On one helix of this target a tryptophan stands exposed with a lysine one turn further along, offering a binder an aromatic face and a positive charge side by side. The target is a Mor transcription activator family protein from Rhodospirillales, and the binder is a 64-residue minibinder with three helices. Structures and outcomes alike are computed here, not measured.

Target sequence: MERHIFKGIPIYDEEAFAILETQFWENRSLILAGLPWLVSELIEWVGLRCALDLIYRHGGRKFYLRNERSDLSEKLGIDVPDQLYQRILQFSDSSGYVEIPSPWGVSERIRRALIWGDYKKGMTREEIRQTYGVSSRALSNIFKGKVMAGDGKRLIGSQ

Starting binder sequence: NFEERIEQLFWRLMDKFLERAKSGEERKRRKAIFKDRFERFFRYGIDDEEDIKFGLADFIDEFQ

Computed backbone of the complex, before any changes:
């Protein structure tokens, strides 16, 4: 059972997306709590598929927010609810921009949450590595946060 | 108890998260963002300290 299908957001692969959707609903609380704030807000307001489609199409870009809500809705291609718009303004940077998280980053956050959930359910590190197609170094980073300064040499060569 | 341990975790990580803010305005923005992120665990029904620690570790690293 492999989960490398989460190399990005499989918005146009129906089989892969169905697996992602199932995993999302089975782990909803953990995934939503671990996602970037904007992604979690989008999912709550416009649904999982629409939110991930927005990330797929616009990820990595910055959008200027000091125009009207209708301008943001046009740029995103959805009708942005006023409550969502106000939340986005609240967390925009001082220049009035918001950055859309990248699809790869979002997929990585989802995978980290799923790995954590499986680990807590008793899945071994070996089983997790095979299931998700991740290296030992990547798994160690997931469980211990960022690699501490001075230890990076051990992890550089094996990707 | 759980609530006390979680409150202590919140304040410790908040201080750490704010440590690198370069201005008072950035510090205020980071404080609001961290507070919102922490409250999301309860909004989503998470009641396990290890889950909160795991989720906050990623969040803290994002701003380092």
């Amino acid at each position: 059972m492999e989960r490398h299908i989460f190399k990005g957001i499989p918005i146009y692969d129906e089989e892969a997306f169905a697996i992602l959707e199932t995993q999302f609903w089975e782990n909803r609380s953990l995934i939503l709590a671990g996602l970037p704030w904007l992604v979690s807000e989008l999912i709550e307001w416009v649904g999982l598929r629409c939110a991930l489609d927005l990330i797929y199409r616009h990820g990595g870009r910055k959008f200027y927010l000091r125009n009207e809500r209708s301008d943001l809705s046009e740029k995103l291609g959805i009708d942005v609810p006023d409550q969502l718009y106000q939340r986005i303004l609240q967390f925009s940077d001082s220049s009035g921009y918001v950055e859309i998280p990248s699809p790869w980053g979002v997929s990585e956050r989802i995978r980290r949450a799923l790995i954590w959930g499986d680990y807590k359910k008793g899945m071994t590190r070996e089983e997790i590595r095979q299931t998700y197609g991740v290296s030992s170094r990547a798994l160690s980073n997931i469980f211990k946060g960022k690699v501490m300064a001075g230890d990076g040499k051990r992890l550089i060569g094996s990707q | 108890n759980f609530e006390e341990r979680i409150e202590q975790l919140f304040w410790r990580l908040m201080d750490k998260f704010l440590e690198r803010a370069k201005s008072g305005e950035e510090r205020k923005r980071r404080k609001a963002i961290f507070k919102d992120r922490f409250e999301r665990f309860f909004r989503y029904g998470i009641d396990d300290e290890e889950d909160i620690k795991f989720g906050l570790a990623d969040f803290i690293d994002e701003f380092q």

The tryptophan is target Trp116 and the lysine is Lys120. Arg109 and Arg112 add positive charge on the same helix. Nearby lie Phe91 and the stretch from Ser29 to Trp37, which includes exposed backbone. In the starting model, binder helix 2 covered Phe91 and that stretch, while helix 3 lay along the helix carrying Trp116. Each variant below was compared with the current lead, the best design up to that point.

## Variant 1: isoleucine 60 to tyrosine

Binder Ile60, on helix 3, had no steady contact with the target. The short version for isoleucine 60 to tyrosine: likely no change in binding. The current lead was retained. Tyr60 only grazed target Met148, so the substitution probably altered too little of the interface to matter.

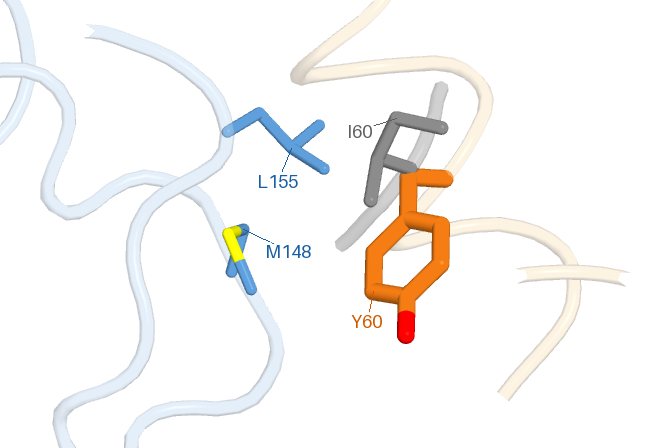
Isoleucine 60 to tyrosine near target Met148 and Leu155, with the old side chain gray, the new one orange and the target's residues blue. These views use one predicted model apiece and draw its polar contacts as dashes; some don't hold up in repeat predictions, and the text doesn't count them.

## Variant 2: aspartate 51 to glutamate

Binder Asp51, on helix 3, formed a salt bridge with target Lys120, hydrogen-bonded to Trp116 and touched Leu30. The interaction between the target and the aspartate 51 to glutamate variant was predicted to suffer, and the lead stayed. The model gave no reliable placement for Glu51. Because the charge was unchanged, the extra length of glutamate is the likelier problem.

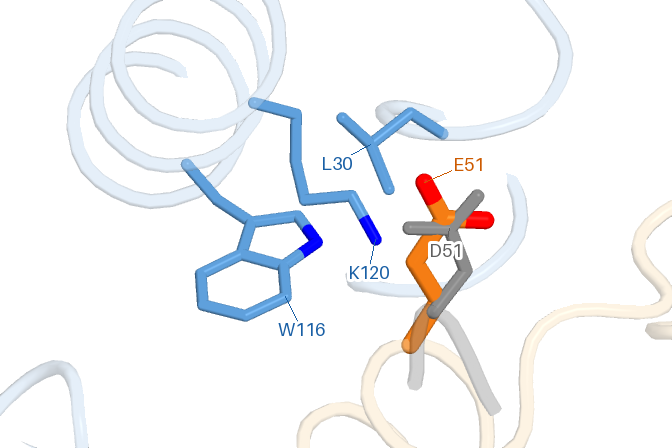
Aspartate 51 to glutamate beside target Leu30, Trp116 and Lys120.

## Variant 3: aspartate 51 to leucine

The same aspartate, with the same three target partners, was replaced by a nonpolar side chain. The aspartate 51 to leucine variant, set against the current lead, was predicted to be a much weaker binder of the target. The lead was unchanged. No trustworthy pose emerged, but leucine can neither pair with the charge of Lys120 nor hydrogen-bond to Trp116, which probably explains the large loss.

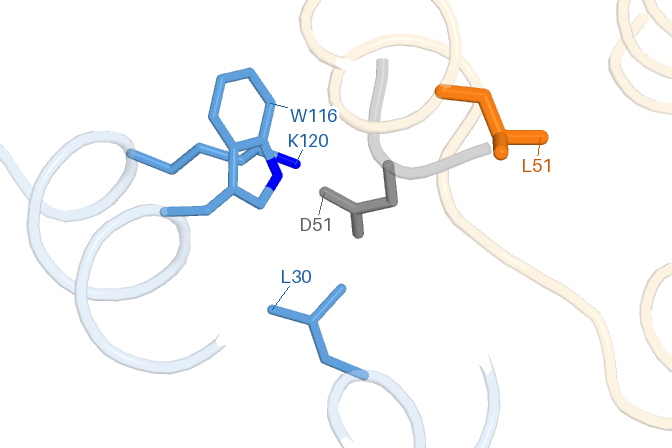
Aspartate 51 to leucine, laid onto the earlier design's pose, with target Leu30, Trp116 and Lys120.

## Variant 4: arginine 37 to lysine, phenylalanine 54 to glycine, aspartate 61 to asparagine

On helix 2, the side chain of binder Arg37 hydrogen-bonded to the backbone of target Ala33 and Leu35. On helix 3, Phe54 lay against Arg112, Trp116 and Ile142, and Asp61 lightly met Gly145 and Lys146. Under these three substitutions, the interface with the target was predicted to become weaker, and the lead was kept. The new contacts could not be modelled reliably. Glycine removes the whole aromatic side chain, a plausible contributor, but the three effects were not separated.

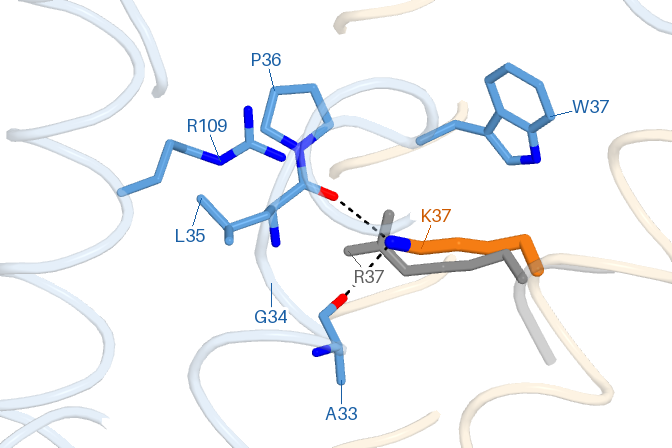
Arginine 37 to lysine near target Ala33, Gly34, Leu35, Pro36, Trp37 and Arg109.

## Variant 5: aspartate 51 to arginine

Binder Asp51 still held its salt bridge to target Lys120 and its hydrogen bond to Trp116. Affinity after aspartate 51 to arginine was predicted to stand below that of the current lead, which remained in place. Again the pose was unreliable. Arginine reverses the charge, so repulsion from Lys120 is the likely cause.

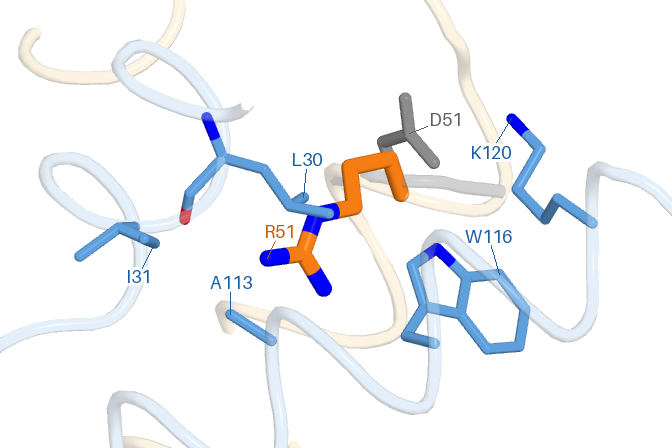
Aspartate 51 to arginine, laid onto the earlier design's pose, with target Leu30, Ile31, Ala113, Trp116 and Lys120.

## Variant 6: phenylalanine 41 to valine, aspartate 58 to tryptophan

Binder Phe41, on helix 2, rested on target Ala33, and Asp58, on helix 3, formed a salt bridge with Arg112. The short version for this pair: likely no change in binding. The lead was retained. Val41 made only slight contact with Ala33, whereas Trp58 spread over Gly34, Arg109, Arg112 and Val147, and the whole pose shifted. The broader contact of tryptophan may have offset the lost salt bridge.

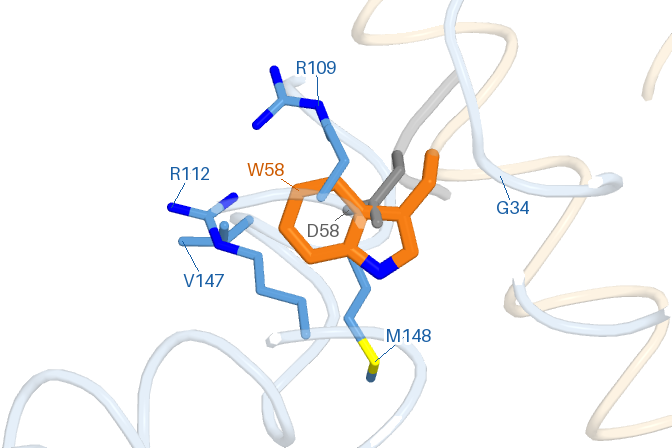
Aspartate 58 to tryptophan near target Gly34, Arg109, Arg112, Val147 and Met148.

## Variant 7: aspartate 61 to glutamine, glutamate 62 to leucine

Near the end of helix 3, binder Asp61 lightly touched target Gly145 and Lys146, while Glu62 formed a salt bridge with Arg109. The interaction between the target and this double variant was predicted to be unaffected, so the lead stayed. The side chain of Gln61 hydrogen-bonded to the backbone of Gly145 and Val147, but Leu62 had no steady contact. The new hydrogen bonds may have compensated for the lost salt bridge.

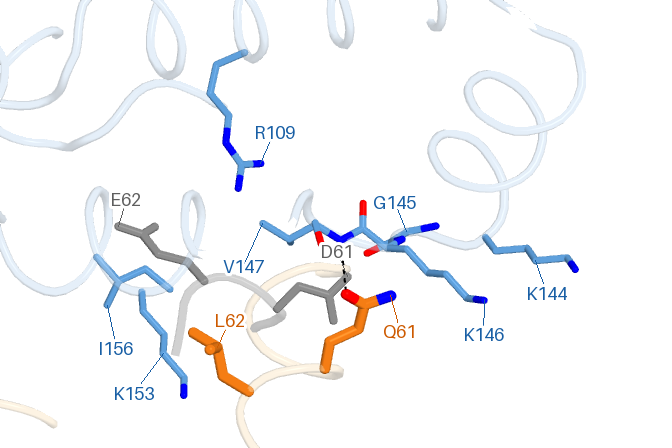
Aspartate 61 to glutamine and glutamate 62 to leucine near target Arg109, Lys144, Gly145, Lys146, Val147, Lys153 and Ile156.

## Variant 8: arginine 29 to lysine, arginine 40 to isoleucine

Both positions are on helix 2. Binder Arg29 brushed target Phe91 and Ser92; the side chain of Arg40 hydrogen-bonded to Ser40 and to the backbone of Leu32 and Leu35. The double variant, set against the current lead, was predicted to be a weaker binder of the target. The lead did not change. Lys29 lost steady contact and Ile40 kept only a light touch on Leu32. Isoleucine's side chain cannot hydrogen-bond, a probable part of the loss.

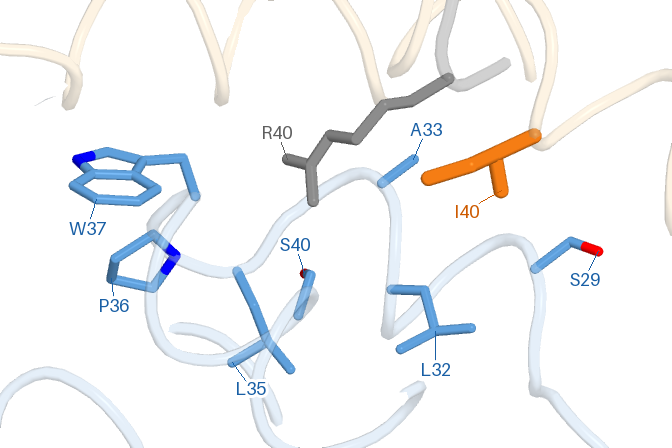
Arginine 40 to isoleucine near target Ser29, Leu32, Ala33, Leu35, Pro36, Trp37 and Ser40.

## Variant 9: phenylalanine 54 to valine, aspartate 61 to glutamine

Binder Phe54 lay against target Arg112, Trp116 and Ile142, and Asp61 made light contact with Gly145 and Lys146. Under this pair, the interface with the target was predicted to become weaker, and the lead was kept. No reliable pose was available. Glutamine 61 had been tolerated alongside leucine 62, so suspicion falls on valine, which is smaller than phenylalanine and not aromatic.

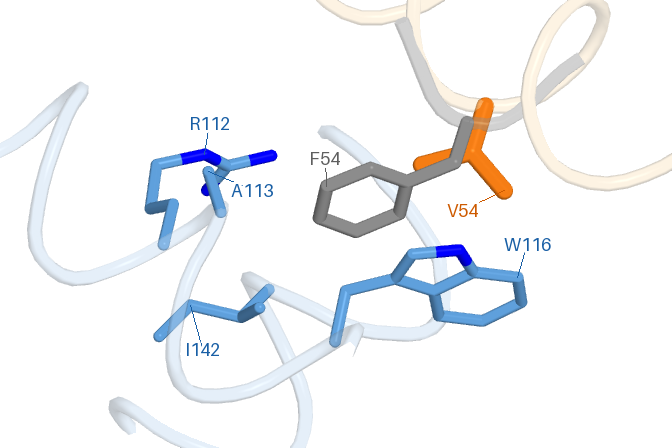
Phenylalanine 54 to valine, laid onto the earlier design's pose, with target Arg112, Ala113, Trp116 and Ile142.

## Variant 10: aspartate 15 to alanine, lysine 28 to arginine, aspartate 58 to glutamate

Binder Asp15, on helix 1, and Lys28, on helix 2, had no steady target contact; Asp58 formed a salt bridge with target Arg112. Affinity after these three substitutions was predicted to stand above that of the current lead, and the variant became the new lead. Glu58 formed salt bridges with Arg109, Arg112 and Lys146, and also met Gly34. Ala15 and Arg28 still touched nothing steadily. The added charge pairing probably helped, though glutamate was not tested alone.

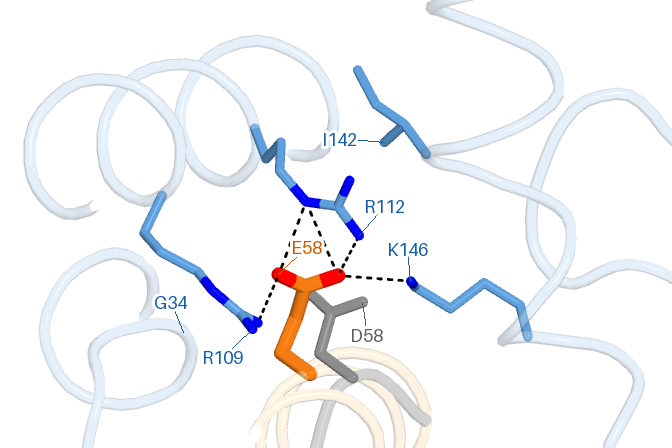
Aspartate 58 to glutamate near target Gly34, Arg109, Arg112, Ile142 and Lys146.

## Variant 11: leucine 13 to tryptophan, isoleucine 46 to tyrosine, glutamate 50 to tryptophan

Binder Leu13, on helix 1, rested on target Ala149; Ile46, in the loop, on Ser29; and Glu50, on helix 3, on Trp116. The short version for this trio: likely worse binding. The lead from variant 10 was retained. Trp13 lost its contact, yet Tyr46 gained a hydrogen bond to the backbone of Ser29, and Trp50 reached both Trp116 and Lys120. The contacts do not clearly account for the decline.

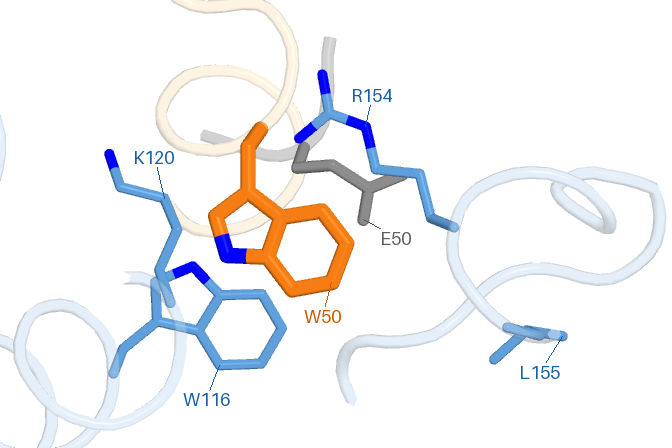
Glutamate 50 to tryptophan near target Trp116, Lys120, Arg154 and Leu155.

## Variant 12: tyrosine 44 to leucine, isoleucine 60 to tyrosine

Binder Tyr44, at the end of helix 2, touched target Leu32, Ala33 and Glu44, and its backbone hydrogen-bonded to Ser29. Ile60 had no steady contact. The interaction between the target and this double variant was predicted to benefit, and both substitutions entered the new lead. Leu44 kept the backbone hydrogen bond and its contact with Leu32 and Ala33, while Tyr60 remained without a steady partner. A nonpolar side chain probably suits Leu32 and Ala33, although leucine was not isolated.

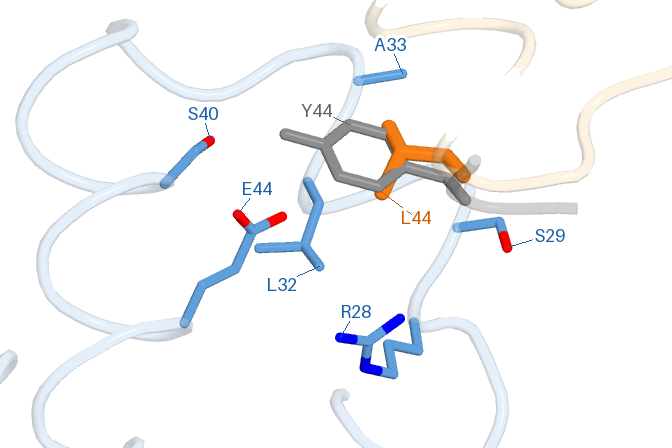
Tyrosine 44 to leucine near target Arg28, Ser29, Leu32, Ala33, Ser40 and Glu44.

## Variant 13: arginine 29 to methionine, arginine 37 to serine

In this lead, the side chain of binder Arg29 hydrogen-bonded to the backbone of target Phe91 and touched Asp93. Arg37 lay against Trp37, with the like charge of Arg87 nearby. The double variant, set against the current lead, was predicted to be a much weaker binder of the target. The lead stood. Neither new side chain made steady contact, and the pose shifted. Losing two long, charged side chains together probably cost much of this edge of the interface.

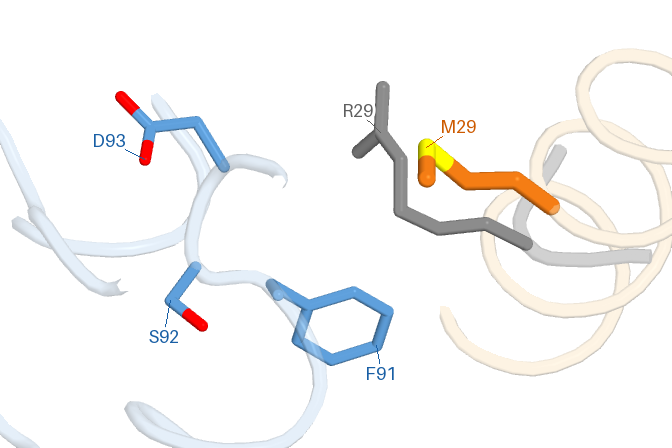
Arginine 29 to methionine near target Phe91, Ser92 and Asp93.

## Variant 14: glutamate 58 to tryptophan

Binder Glu58 now formed salt bridges with target Arg109 and Arg112, touched Gly34, and hydrogen-bonded to Arg109 through its backbone. Under glutamate 58 to tryptophan, the interface with the target was predicted to become much weaker, so the lead was kept. Trp58 retained the backbone hydrogen bond and lay against both arginines, but a neutral side chain cannot replace two salt bridges, the probable reason for the loss.

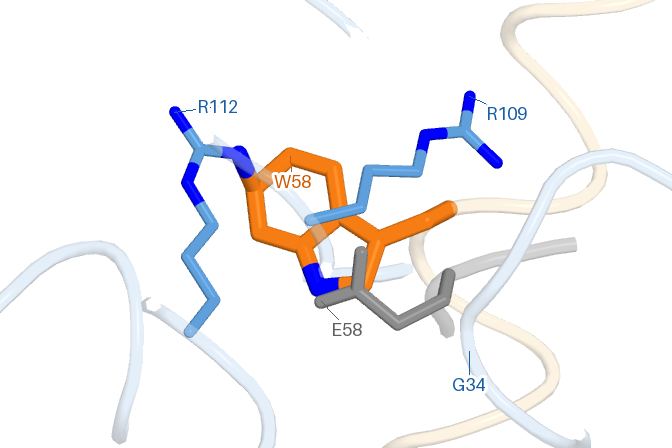
Glutamate 58 to tryptophan near target Gly34, Arg109 and Arg112.

## Variant 15: leucine 9 to tyrosine, arginine 29 to leucine, phenylalanine 59 to leucine

Binder Leu9, on helix 1, had no steady contact, Arg29 held the backbone of target Phe91 and touched Asp93, and Phe59 grazed Arg109. Affinity after these three substitutions was predicted to stand level with that of the current lead, which was retained. Leu29 rested on the Phe91 side chain, Tyr9 grazed Val147, and Leu59 touched nothing steadily. Nonpolar contact with Phe91 may have made up for the lost hydrogen bond.

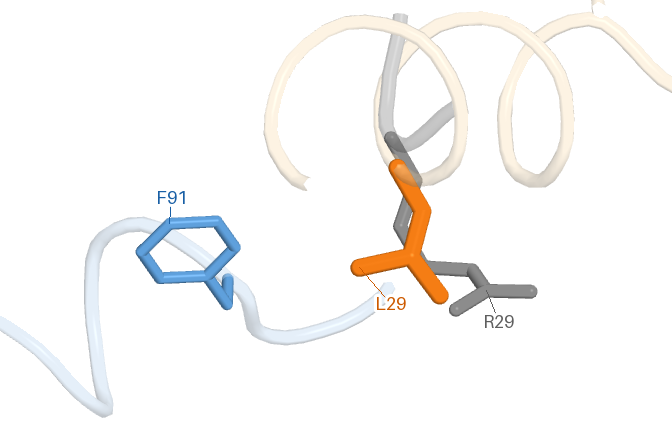
Arginine 29 to leucine, with the old binder laid onto the new pose, near target Phe91.

## Variant 16: aspartate 48 to tyrosine, glutamate 62 to glutamine

Binder Asp48, in the loop, formed a salt bridge with target Lys120. The side chain of Glu62 hydrogen-bonded to the backbone of Trp37 and touched Pro36. The short version for this pair: likely worse binding. The lead was unchanged. Tyr48 still covered Lys120, and Gln62 hydrogen-bonded to the backbone of Gly34 instead. Both substitutions removed a negative charge from a positively charged neighborhood, a likely but unseparated cause.

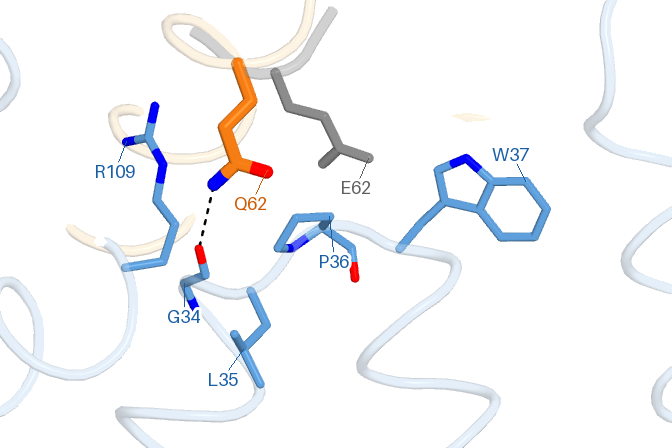
Glutamate 62 to glutamine near target Gly34, Leu35, Pro36, Trp37 and Arg109.

## Variant 17: arginine 40 to leucine, aspartate 61 to tyrosine

Binder Arg40 hydrogen-bonded to target Ser40, and Asp61 formed a salt bridge with Arg112. The interaction between the target and this double variant was predicted to suffer, and the lead stayed. Leu40 made slight contact with Leu32, and Tyr61 with Arg109 and Val147. Arg37 gained hydrogen bonds to the backbone of Leu32 and Ala33, but these apparently did not repay the two lost polar interactions.

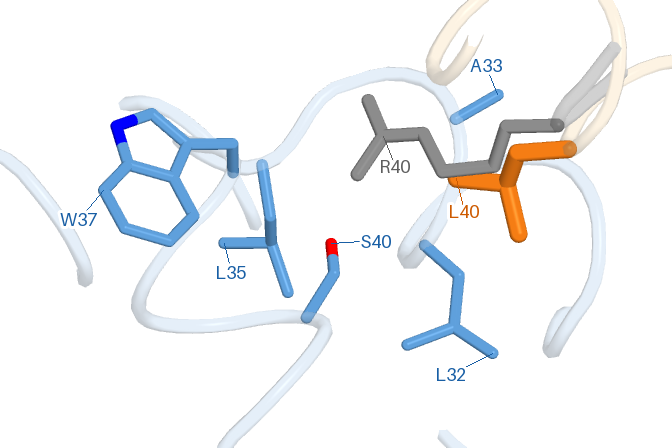
Arginine 40 to leucine near target Leu32, Ala33, Leu35, Trp37 and Ser40.

## Variant 18: alanine 32 to leucine, leucine 56 to valine

Binder Ala32, on helix 2, lightly touched target Phe91, and Leu56, on helix 3, lightly touched Leu155. The double variant, set against the current lead, was predicted to be a stronger binder of the target and became the new lead. Leu32 still made only slight contact with Phe91, and Val56 made none that lasted. Arg29 gained a hydrogen bond to the backbone of Ser92. These small changes explain the improvement only in part.

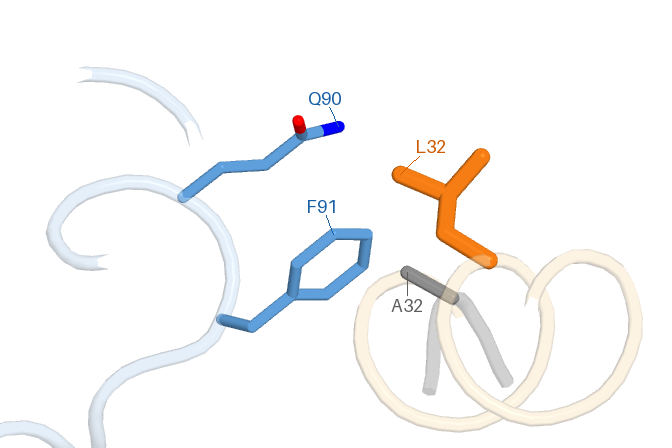
Alanine 32 to leucine near target Gln90 and Phe91.

## Variant 19: arginine 30 to phenylalanine

Binder Arg30, on helix 2, had no steady contact with the target. Under arginine 30 to phenylalanine, the interface with the target was predicted to become stronger, and the variant replaced the lead. Phe30 also touched nothing steadily, and Arg29 lost its hydrogen bond to the backbone of Phe91. The contacts therefore do not explain the gain.

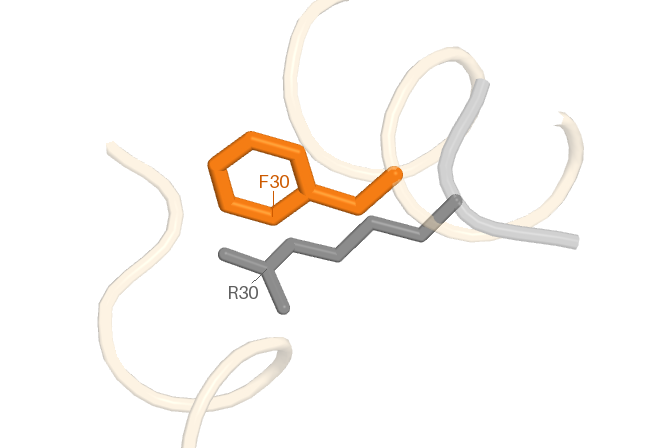
Arginine 30 to phenylalanine, with no target residue close enough to be drawn.

## The final design

Variant 19 was the overall best, predicted to bind far better than the starting design. It combined the substitutions carried forward from variants 10, 12, 18 and 19.

Final binder sequence: NFEERIEQLFWRLMAKFLERAKSGEERRRFKLIFKDRFERFFRLGIDDEEDIKFGVAEFYDEFQ

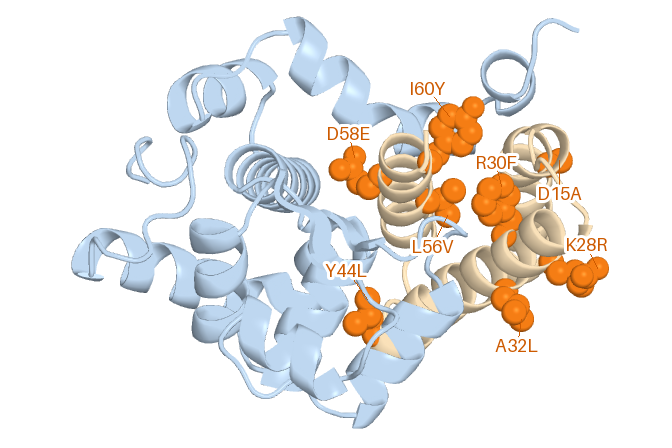
The whole final complex, with the target pale blue, the binder pale orange and the side chains that differ from the start shown as orange spheres.

## What this target wants from a binder

The predictions favor acids on helix 3 facing the target's positive charges. Position 51 gave the clearest lesson: aspartate met Lys120 and Trp116, and glutamate, leucine and arginine each fared worse alone. Position 58 favored glutamate, which reached Arg109 and Arg112; replacing it with tryptophan was costly. Acids at 48 and 62 also seem worth keeping, though their neutral replacements were tested only in combinations.

Position 54 appears to need a large aromatic side chain against Trp116 and Arg112, since glycine and valine both appeared in weaker variants. On helix 2, leucine at 44 suits Leu32 and Ala33, while arginines at 37 and 40 supply polar contacts that their tested replacements did not match. Position 29 is less certain: leucine was tolerated, but lysine and methionine appeared in weaker combinations.

The predictions advise against removing or reversing the charge at 51, against trading the acid at 58 for aromatic bulk, and against assuming that more contact means tighter binding. The gain from phenylalanine 30 remains useful but unexplained.